Designing a minibinder against a LysM domain-containing protein from Aureivirga

A tryptophan near the end of a helix marked the binding site on the target, a LysM peptidoglycan-binding domain-containing protein from Aureivirga, of which the sequence used may be one domain. Beyond the tryptophan ran a loop bearing a leucine and several acidic residues. The binder was a helical protein of 76 residues.

Target sequence: MKINSDGTNIIYNEKVLRIFEYDKKDRPMRMVSVNRKSYTVAKLVCEAWNGLPEDEKMIAKHKYCFTDDHYRNLYWGKRGENKLVRSKLSKISSEDIPVIIDRIKKGDTLKKIAADYGTSDTSIGRVKRRYLK

Starting binder: MSPEERRREALRRAILKLAAEGRFPERYRRAAENFLRAAENEPRDPEQFENFLRGMIRRFRRNDPELLRRLERAAQ

In silico complex, binder last:
């Protein structure tokens, strides 16, 4: 199986796999089917580009945006350890994080930043706590 | 070359050697193949290779210590 760095092109037995979305609540997951079994794109990218999990029970988790399956946005973590609130953070991409952090450092209010991204100041506060320090 | 870099290179070579000799356990065959691709990509992203190698070593230490001992012997 050949997988590019962000899981947008997955080849199995010389065929490009169809990527489909499974949306459980407000957390879409990109998936592929191989031999009648479904696999998350995040898991496949993380295995191919980041290697094996230390513990077999670990799952592929997102560092920033939950819709970005690039291997640099993925890590092996324990179930339930993701501190980001998905519904409001789905409006924040991985490219937005450095910009948001810079604005916070320059003194922009969380409310002003939240308005510009169409999210809540609570969600911007969570970004600050996770990525600034 | 630092001692840590020498250790990493020695373990890289040991993993490649076991994979090439067909001695890598089947349950880790895909991981070995992915490691070879990470090694080919290392000039583009050295941090990825480092993380991949550390992740494999930690997994083997936790779940398959005999394999880790074999890799360490092959690295000497």
């Amino acid at each position: 199986m050949k997988i590019n760095s962000d899981g947008t092109n997955i080849i199995y037995n010389e065929k490009v796999l169809r990527i489909f979305e499974y949306d459980k609540k407000d957390r879409p997951m990109r998936m592929v089917s191989v031999n009648r079994k479904s696999y998350t794109v995040a898991k496949l990218v993380c295995e191919a580009w980041n290697g094996l999990p230390e513990d077999e029970k670990m799952i592929a988790k997102h560092k920033y945006c939950f819709t970005d399956d690039h291997y640099r946005n993925l890590y092996w973590g324990k179930r339930g350890e993701n501190k980001l609130v998905r519904s409001k953070l789905s409006k924040i991409s991985s490219e937005d994080i450095p910009v948001i952090i810079d604005r916070i450092k320059k003194g922009d209010t969380l409310k002003k930043i939240a308005a510009d991204y169409g999210t809540s100041d609570t969600s911007i506060g969570r970004v600050k706590r996770r990525y600034l320090k | 070359m630092s001692p840590e870099e020498r250790r990493r290179e020695a373990l890289r070579r040991a993993i490649l050697k076991l994979a090439a000799e067909g001695r890598f356990p089947e349950r880790y065959r895909r991981a070995a193949e992915n490691f070879l691709r990470a090694a080919e990509n290392e000039p583009r992203d050295p941090e990825q290779f480092e993380n991949f190698l550390r992740g494999m070593i930690r997994r083997f230490r936790r779940n398959d210590p005999e394999l880790l001992r074999r890799l360490e012997r092959a690295a000497q």

All structures and outcomes described here were computed rather than measured. Each trial introduced mutations into the running best, initially the starting binder, and was compared with it.

1. F52Y with R59Y probably left the binder holding the target less tightly, and no reliable complex was predicted. In helix 3, binder F52 had rested against target W49, N50 and G51, while R59 had formed a salt bridge with target E56. The pair added a hydroxyl to a packing position and removed a charge facing the acidic loop, and either could have been responsible.

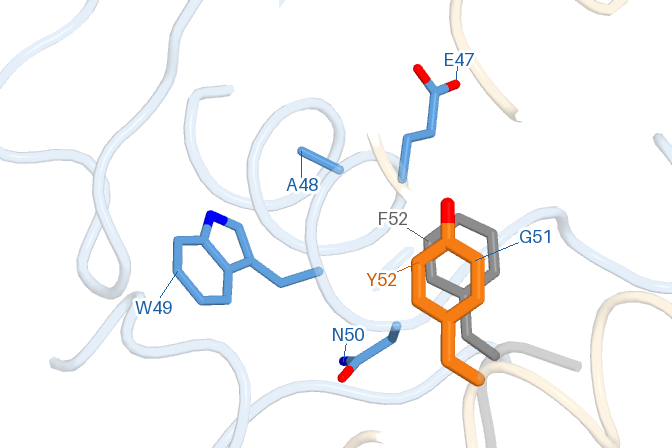
F52Y beside target E47, A48, W49, N50 and G51, with the old side chain in gray, the new in orange and target residues in blue. In every panel, a dashed line is a polar contact in that particular model; the description keeps to bonds found in a majority of the models.

2. What R37L with N51Y did to predicted binding was reduce it greatly. Binder R37, in helix 2, had only grazed target M1, and N51, in helix 3, had only grazed target N50. Such faint contacts did little to explain why the variant could not be placed reliably.

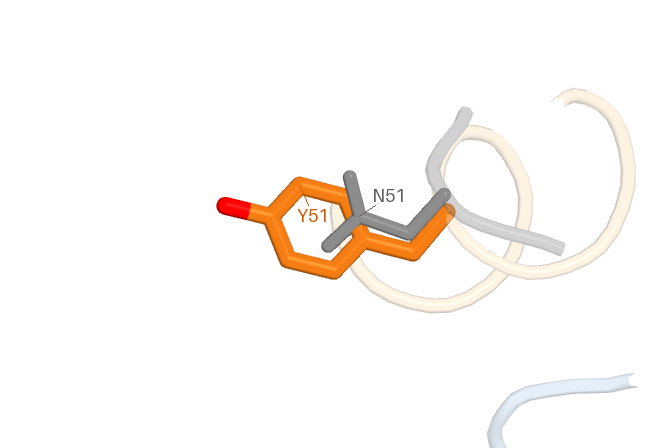
N51Y laid onto the earlier design's pose, with no target residue near enough to draw.

3. The computed effect of Q48Y with N51Y on target engagement was a large reduction, with no dependable binding mode. Binder Q48 had lain against target W49 and Y71 and hydrogen-bonded to the W49 backbone. Two bulky rings may have fitted poorly where compact amides had been, although N51Y, shared with trial 2, might have sufficed alone.

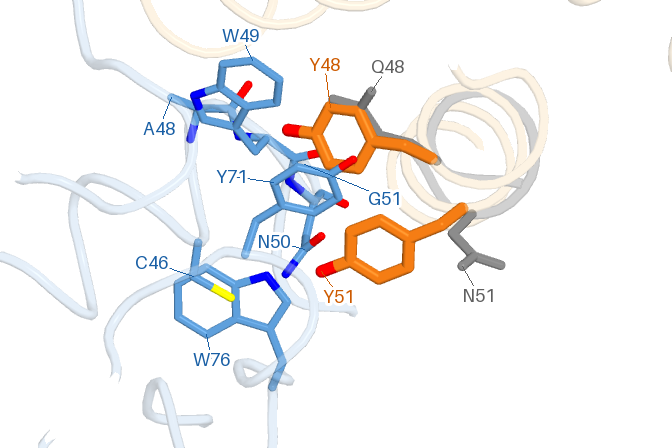
Q48Y and N51Y laid onto the earlier pose, near target A48, W49, N50 and Y71.

4. Grafting A31V, N34S and F52M onto the running best greatly loosened its predicted grip. Binder A31 and N34, in helix 2, had touched target L52 and A48, and F52 had covered W49 to G51. These neighbouring contacts were altered together and no credible complex emerged, so the cause could not be assigned.

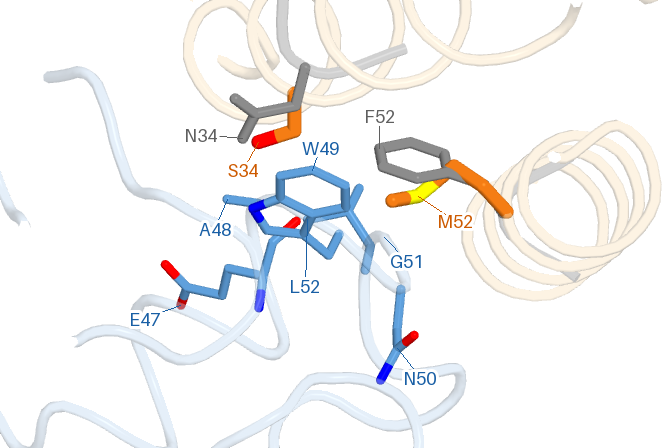
F52M and N34S laid onto the earlier pose, beside target E47 to L52.

5. Predicted binding strength for the A31V, N34E and N51A variant seemed far lower than for the running best, and its placement was uncertain. Valine, branched and less suited to helices than alanine, may again have crowded target L52. Alternatively, the new charge facing target A48 or the lost amide near N50 may have mattered.

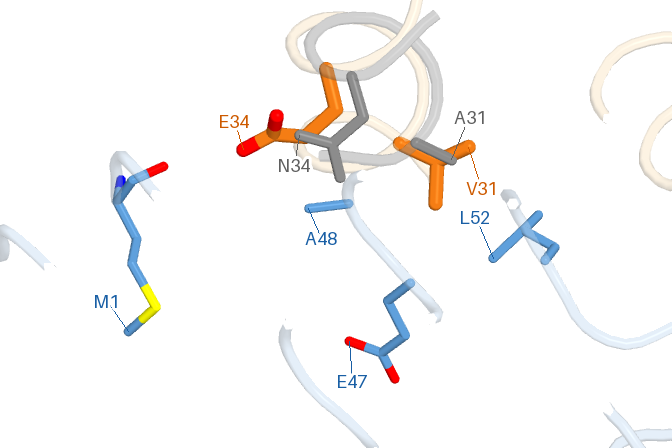
N34E and A31V laid onto the earlier pose, with target M1, E47, A48 and L52.

6. If Q48H, F52N and F60Y were made, binding would probably be severely compromised. No trustworthy complex was obtained. Binder F60 had made no lasting target contact, whereas Q48 and F52 had both lain against target W49. Replacing the phenyl ring at 52 with a small polar amide plausibly sacrificed hydrophobic contact.

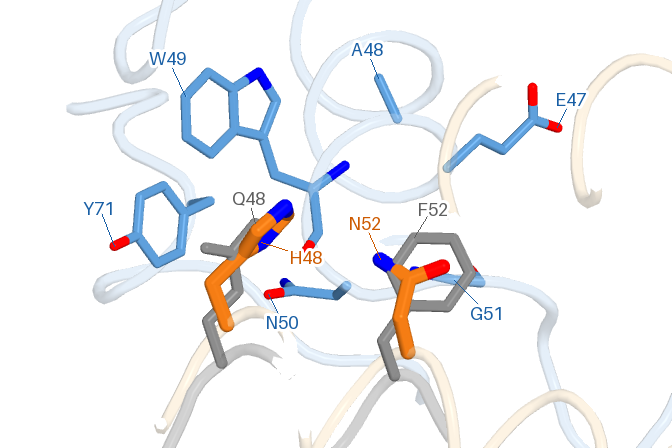
Q48H and F52N laid onto the earlier pose, near target W49, N50, G51 and Y71.

7. F52L with M56F probably left the binder holding the target far more tightly, and this variant became the running best. Binder L52 sat against target A48 and W49, rather than W49 to G51, and F56 reached target L52, which methionine had not steadily touched. Moving the aromatic ring one turn along helix 3 may have matched this nonpolar surface better, though neither mutation was tested alone. Binder E47 gained a hydrogen bond to target Y71, D45 traded its salt bridge with target R72 for contact with W49, and Q48 lost Y71 and its bond to the W49 backbone. Binder R30 also came close to the like-charged target K43.

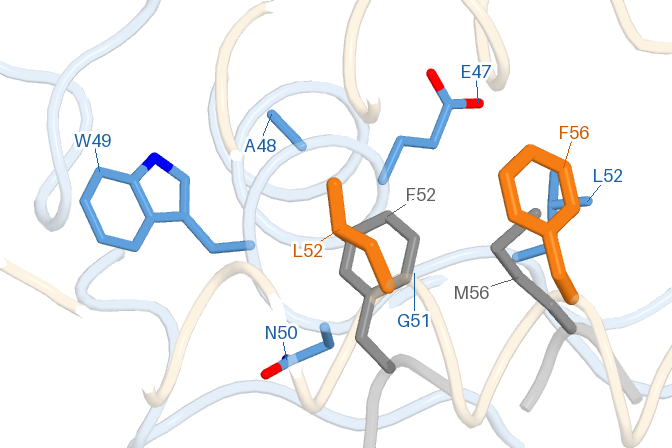
F52L and M56F with target A48, W49, N50, G51 and L52.

8. Relative to the new running best, R59Y with R62H reduced predicted binding. Binder Y59 still touched target L52 and E56 and hydrogen-bonded to E56, but lost the arginine's salt bridge there and its bond to the P53 backbone. Binder H62 hydrogen-bonded to target E54 but gave up the salt bridge with D55. Neutral hydrogen bonds apparently served this acidic loop less well than positive charges, consistent with trial 1.

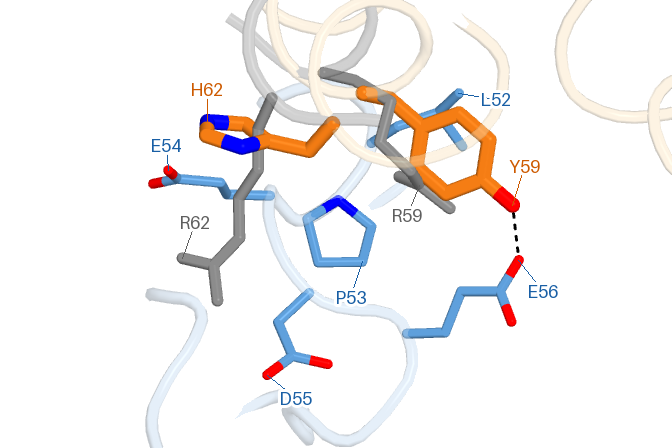
R59Y and R62H beside target L52, P53, E54, D55 and E56.

9. The modelled effect of N51H with R59T on engagement was a steep decline, leaving no reliable complex. In the running best, binder N51 hydrogen-bonded to the backbone of target W49 and lay against N50, so histidine may have disturbed a close polar fit. Threonine at 59 lacked both the length and the charge with which arginine had reached target E56.

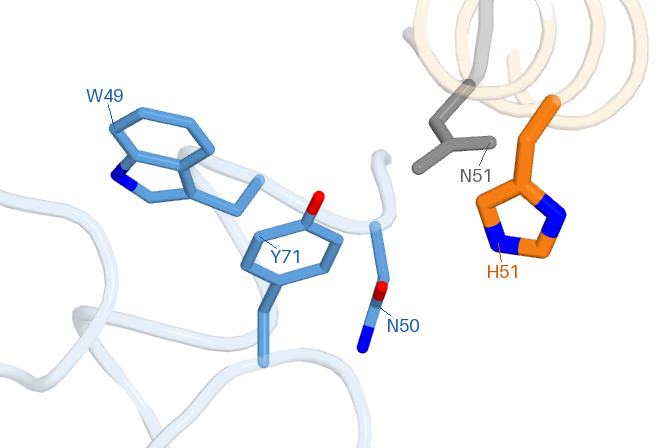
N51H laid onto the earlier pose, near target W49, N50 and Y71.

10. Grafting R30I and A74E onto the running best improved its predicted grip, and both were carried forward. Binder R30, in helix 2, had formed a salt bridge with target E47 but also sat near the positive K43, whereas isoleucine made no lasting contact. Relief of that repulsion may have outweighed the lost bridge. Position 74, in helix 4, had no stable target contact in either form, but a contribution could not be excluded.

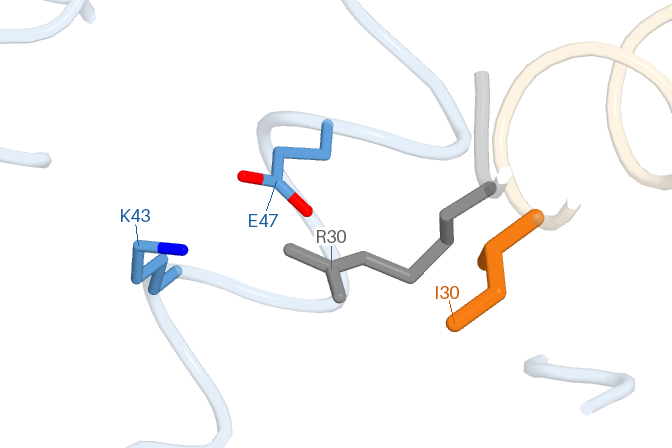
R30I with target K43 and E47.

11. Predicted binding strength for the R37W and L52V variant seemed far below that of the running best, with no well-defined complex. Binder R37 had by now been hydrogen-bonding to the backbone of target M1 and lying along K2, an arrangement a rigid tryptophan could hardly copy. The shorter valine may also have fallen short of target A48 and W49.

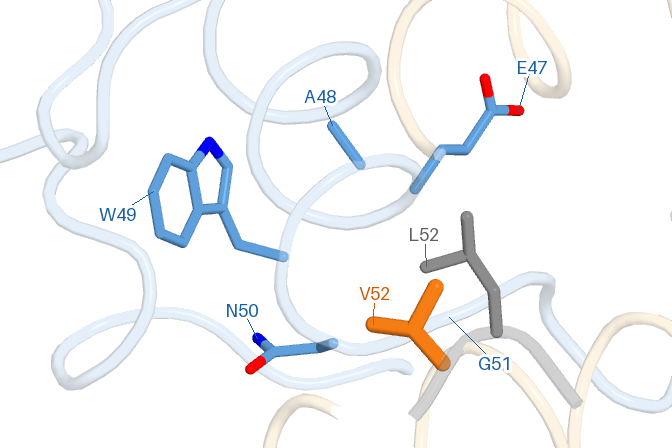
L52V beside target E47, A48, W49, N50 and G51.

12. If Y28P and A31P were made, binding would be expected to suffer severely. Both binder residues had rested on target L52, and the variant could not be positioned with confidence. Proline lacks the backbone amide hydrogen that helices depend on, so distortion of helix 2 was a likely explanation.

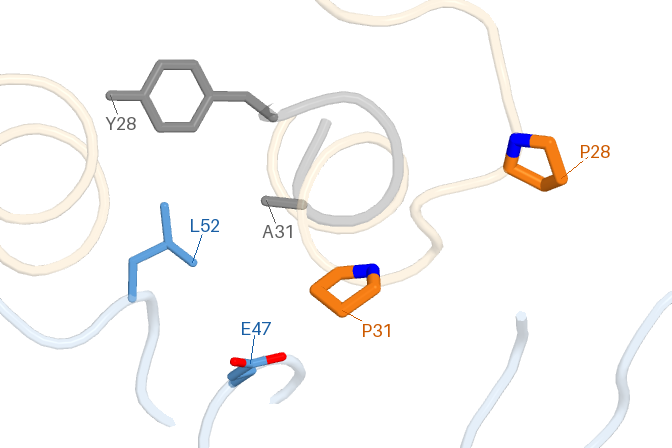
Y28P and A31P laid onto the earlier pose, with target E47 and L52.

13. N34Q, R37K and N63H together probably left the binder holding the target much less tightly. Binder Q34 kept the contact with target A48 and bonded to the M1 backbone, but K37 only brushed M1, losing the arginine's backbone bond and its contact with K2. At 63, a hydrogen bond to target E56 gave way to one with the E54 backbone, and binder R62 gained a salt bridge with E54. These mixed changes did not clearly explain so large a loss.

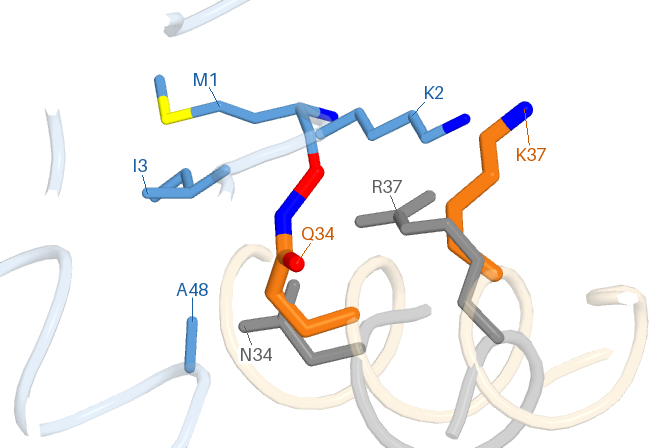
N34Q and R37K with target M1, K2, I3 and A48.

14. What Y28R with E33L did to computed binding was weaken it sharply, and no convincing complex formed. Binder Y28 had offered its ring to target L52, while E33 had scarcely reached target M1. A charged arginine was presumably a poorer partner for leucine, though the mutation at 33 may have contributed.

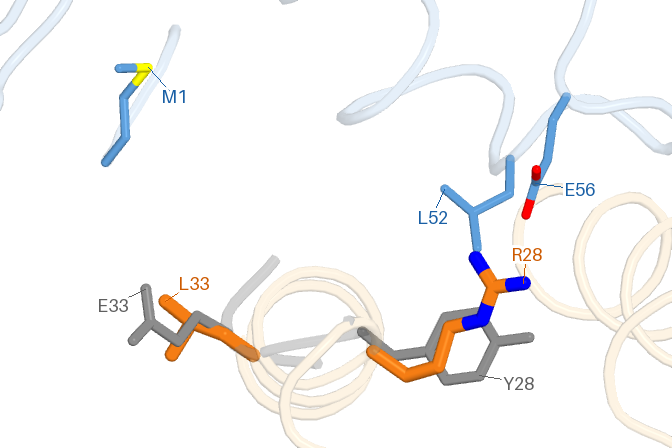
Y28R and E33L laid onto the earlier pose, near target M1, L52 and E56.

15. The predicted effect of N34D, R37D and E47I on engagement was a large reduction, with placement again unresolved. Binder E47, in helix 3, had hydrogen-bonded to target Y71 and formed a salt bridge with R72, neither of which isoleucine could do. The aspartates put a charge opposite the nonpolar target A48 and removed the long side chain that had reached M1 and K2.

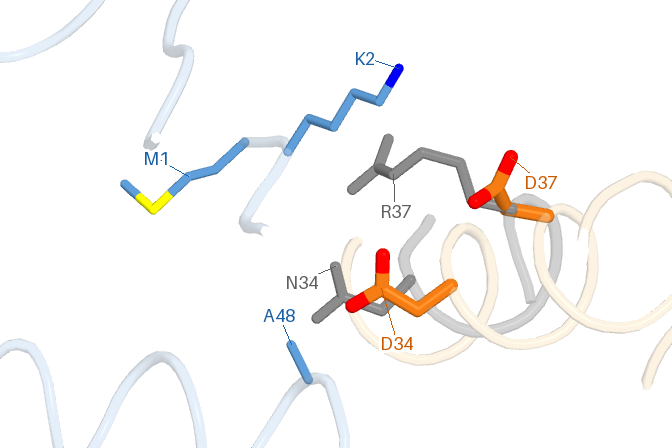
N34D and R37D laid onto the earlier pose, with target M1, K2 and A48.

16. Grafting L18Y, N34A and E42Y onto the running best tightened its predicted grip, and all three were retained. Binder A34 touched target A48, as asparagine had, while positions 18, in helix 1, and 42, in helix 2, made no persistent target contact before or after. Binder E33 gained a hydrogen bond to the target M1 backbone, but binder L52 lost contact with W49, and R59 lost a bond to the E54 backbone. Alanine may have steadied helix 2 and suited its nonpolar partner, though the contacts did not settle which mutation helped.

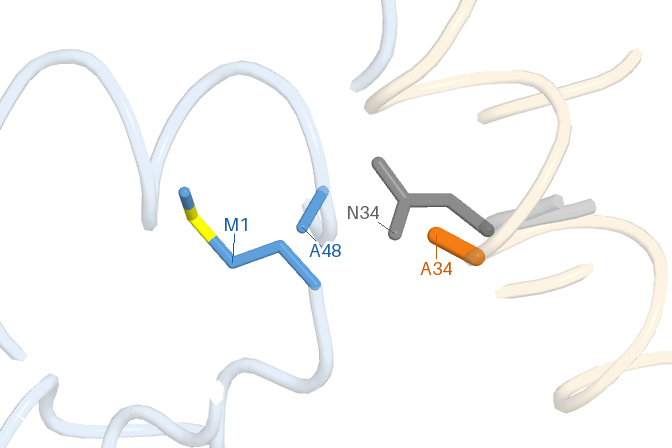
N34A with target M1 and A48.

17. Modelled binding strength for the A34E and E47V variant seemed far lower than for the running best, and no reliable arrangement was found. As in trials 5 and 15, an acid at binder position 34 faced target A48. Valine at 47, like isoleucine earlier, could not provide the polar links to target Y71 and R72.

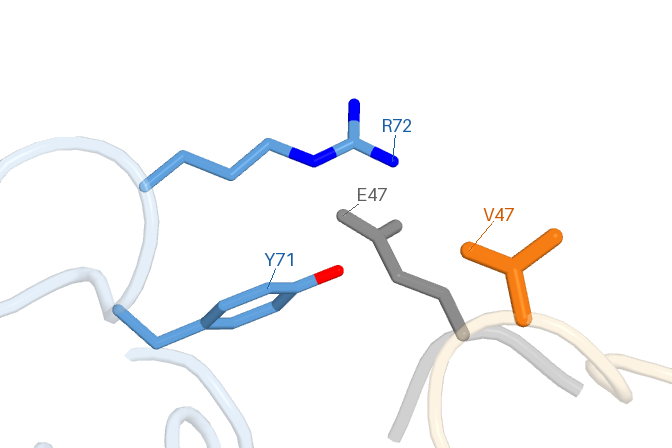
E47V laid onto the earlier pose, beside target Y71 and R72.

18. If E47N and L52M were made, predicted binding would be heavily compromised, with no dependable complex. Asparagine, though polar, was shorter than binder E47 and lacked its charge for target R72. Methionine, also present in trial 4, may have fitted against target A48 less snugly than the branched leucine.

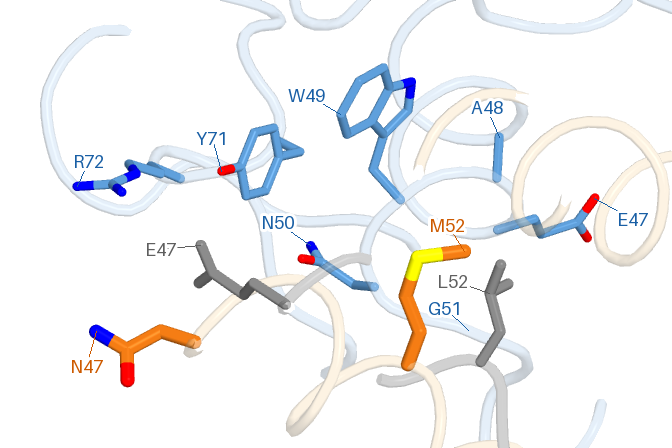
L52M and E47N with target A48, W49, Y71 and R72.

The best design overall came from trial 16 and carried L18Y, R30I, N34A, E42Y, F52L, M56F and A74E. It was predicted to bind far better than the starting binder, through a confidently modelled interface.

Final binder: MSPEERRREALRRAILKYAAEGRFPERYRIAAEAFLRAAENYPRDPEQFENLLRGFIRRFRRNDPELLRRLEREAQ

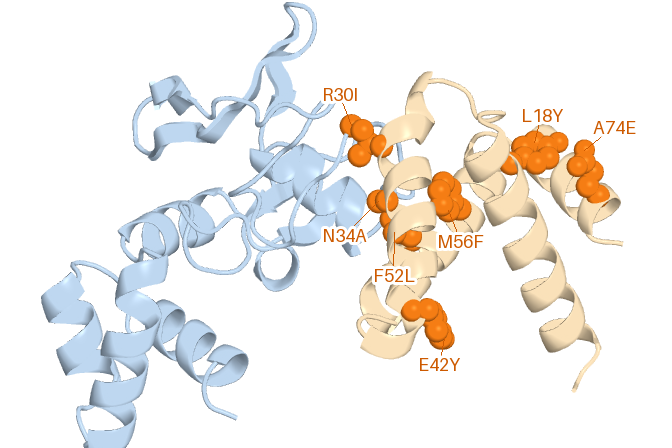
The whole final complex, with the target in pale blue, the binder in pale orange and side chains that differ from the start as orange spheres.

The predictions favored a nonpolar centre, with binder Y28, A31, F56 and the stem of R59 around target L52, and binder A34 and L52 against target A48. Beside it, the amides of binder Q48 and N51 flanked target W49 and hydrogen-bonded to the backbone of A48 and W49. Long charged side chains were favored at the edges: glutamate at 47 for target Y71 and R72, arginines at 58, 59 and 62 along the acidic E54 to E56 loop, and E33 and R37 at the target's N-terminus.

Because mutations were always combined, preferences at single positions remained inferences. The predictions weighed against proline in helix 2, valine at 31, acids at 34, rings at 48 or 51, and replacing the charged residues at 37, 47, 59 or 62. They also leaned away from a positive charge at 30, near target K43, and at binder position 52 they favored leucine, paired with F56, over every alternative tried.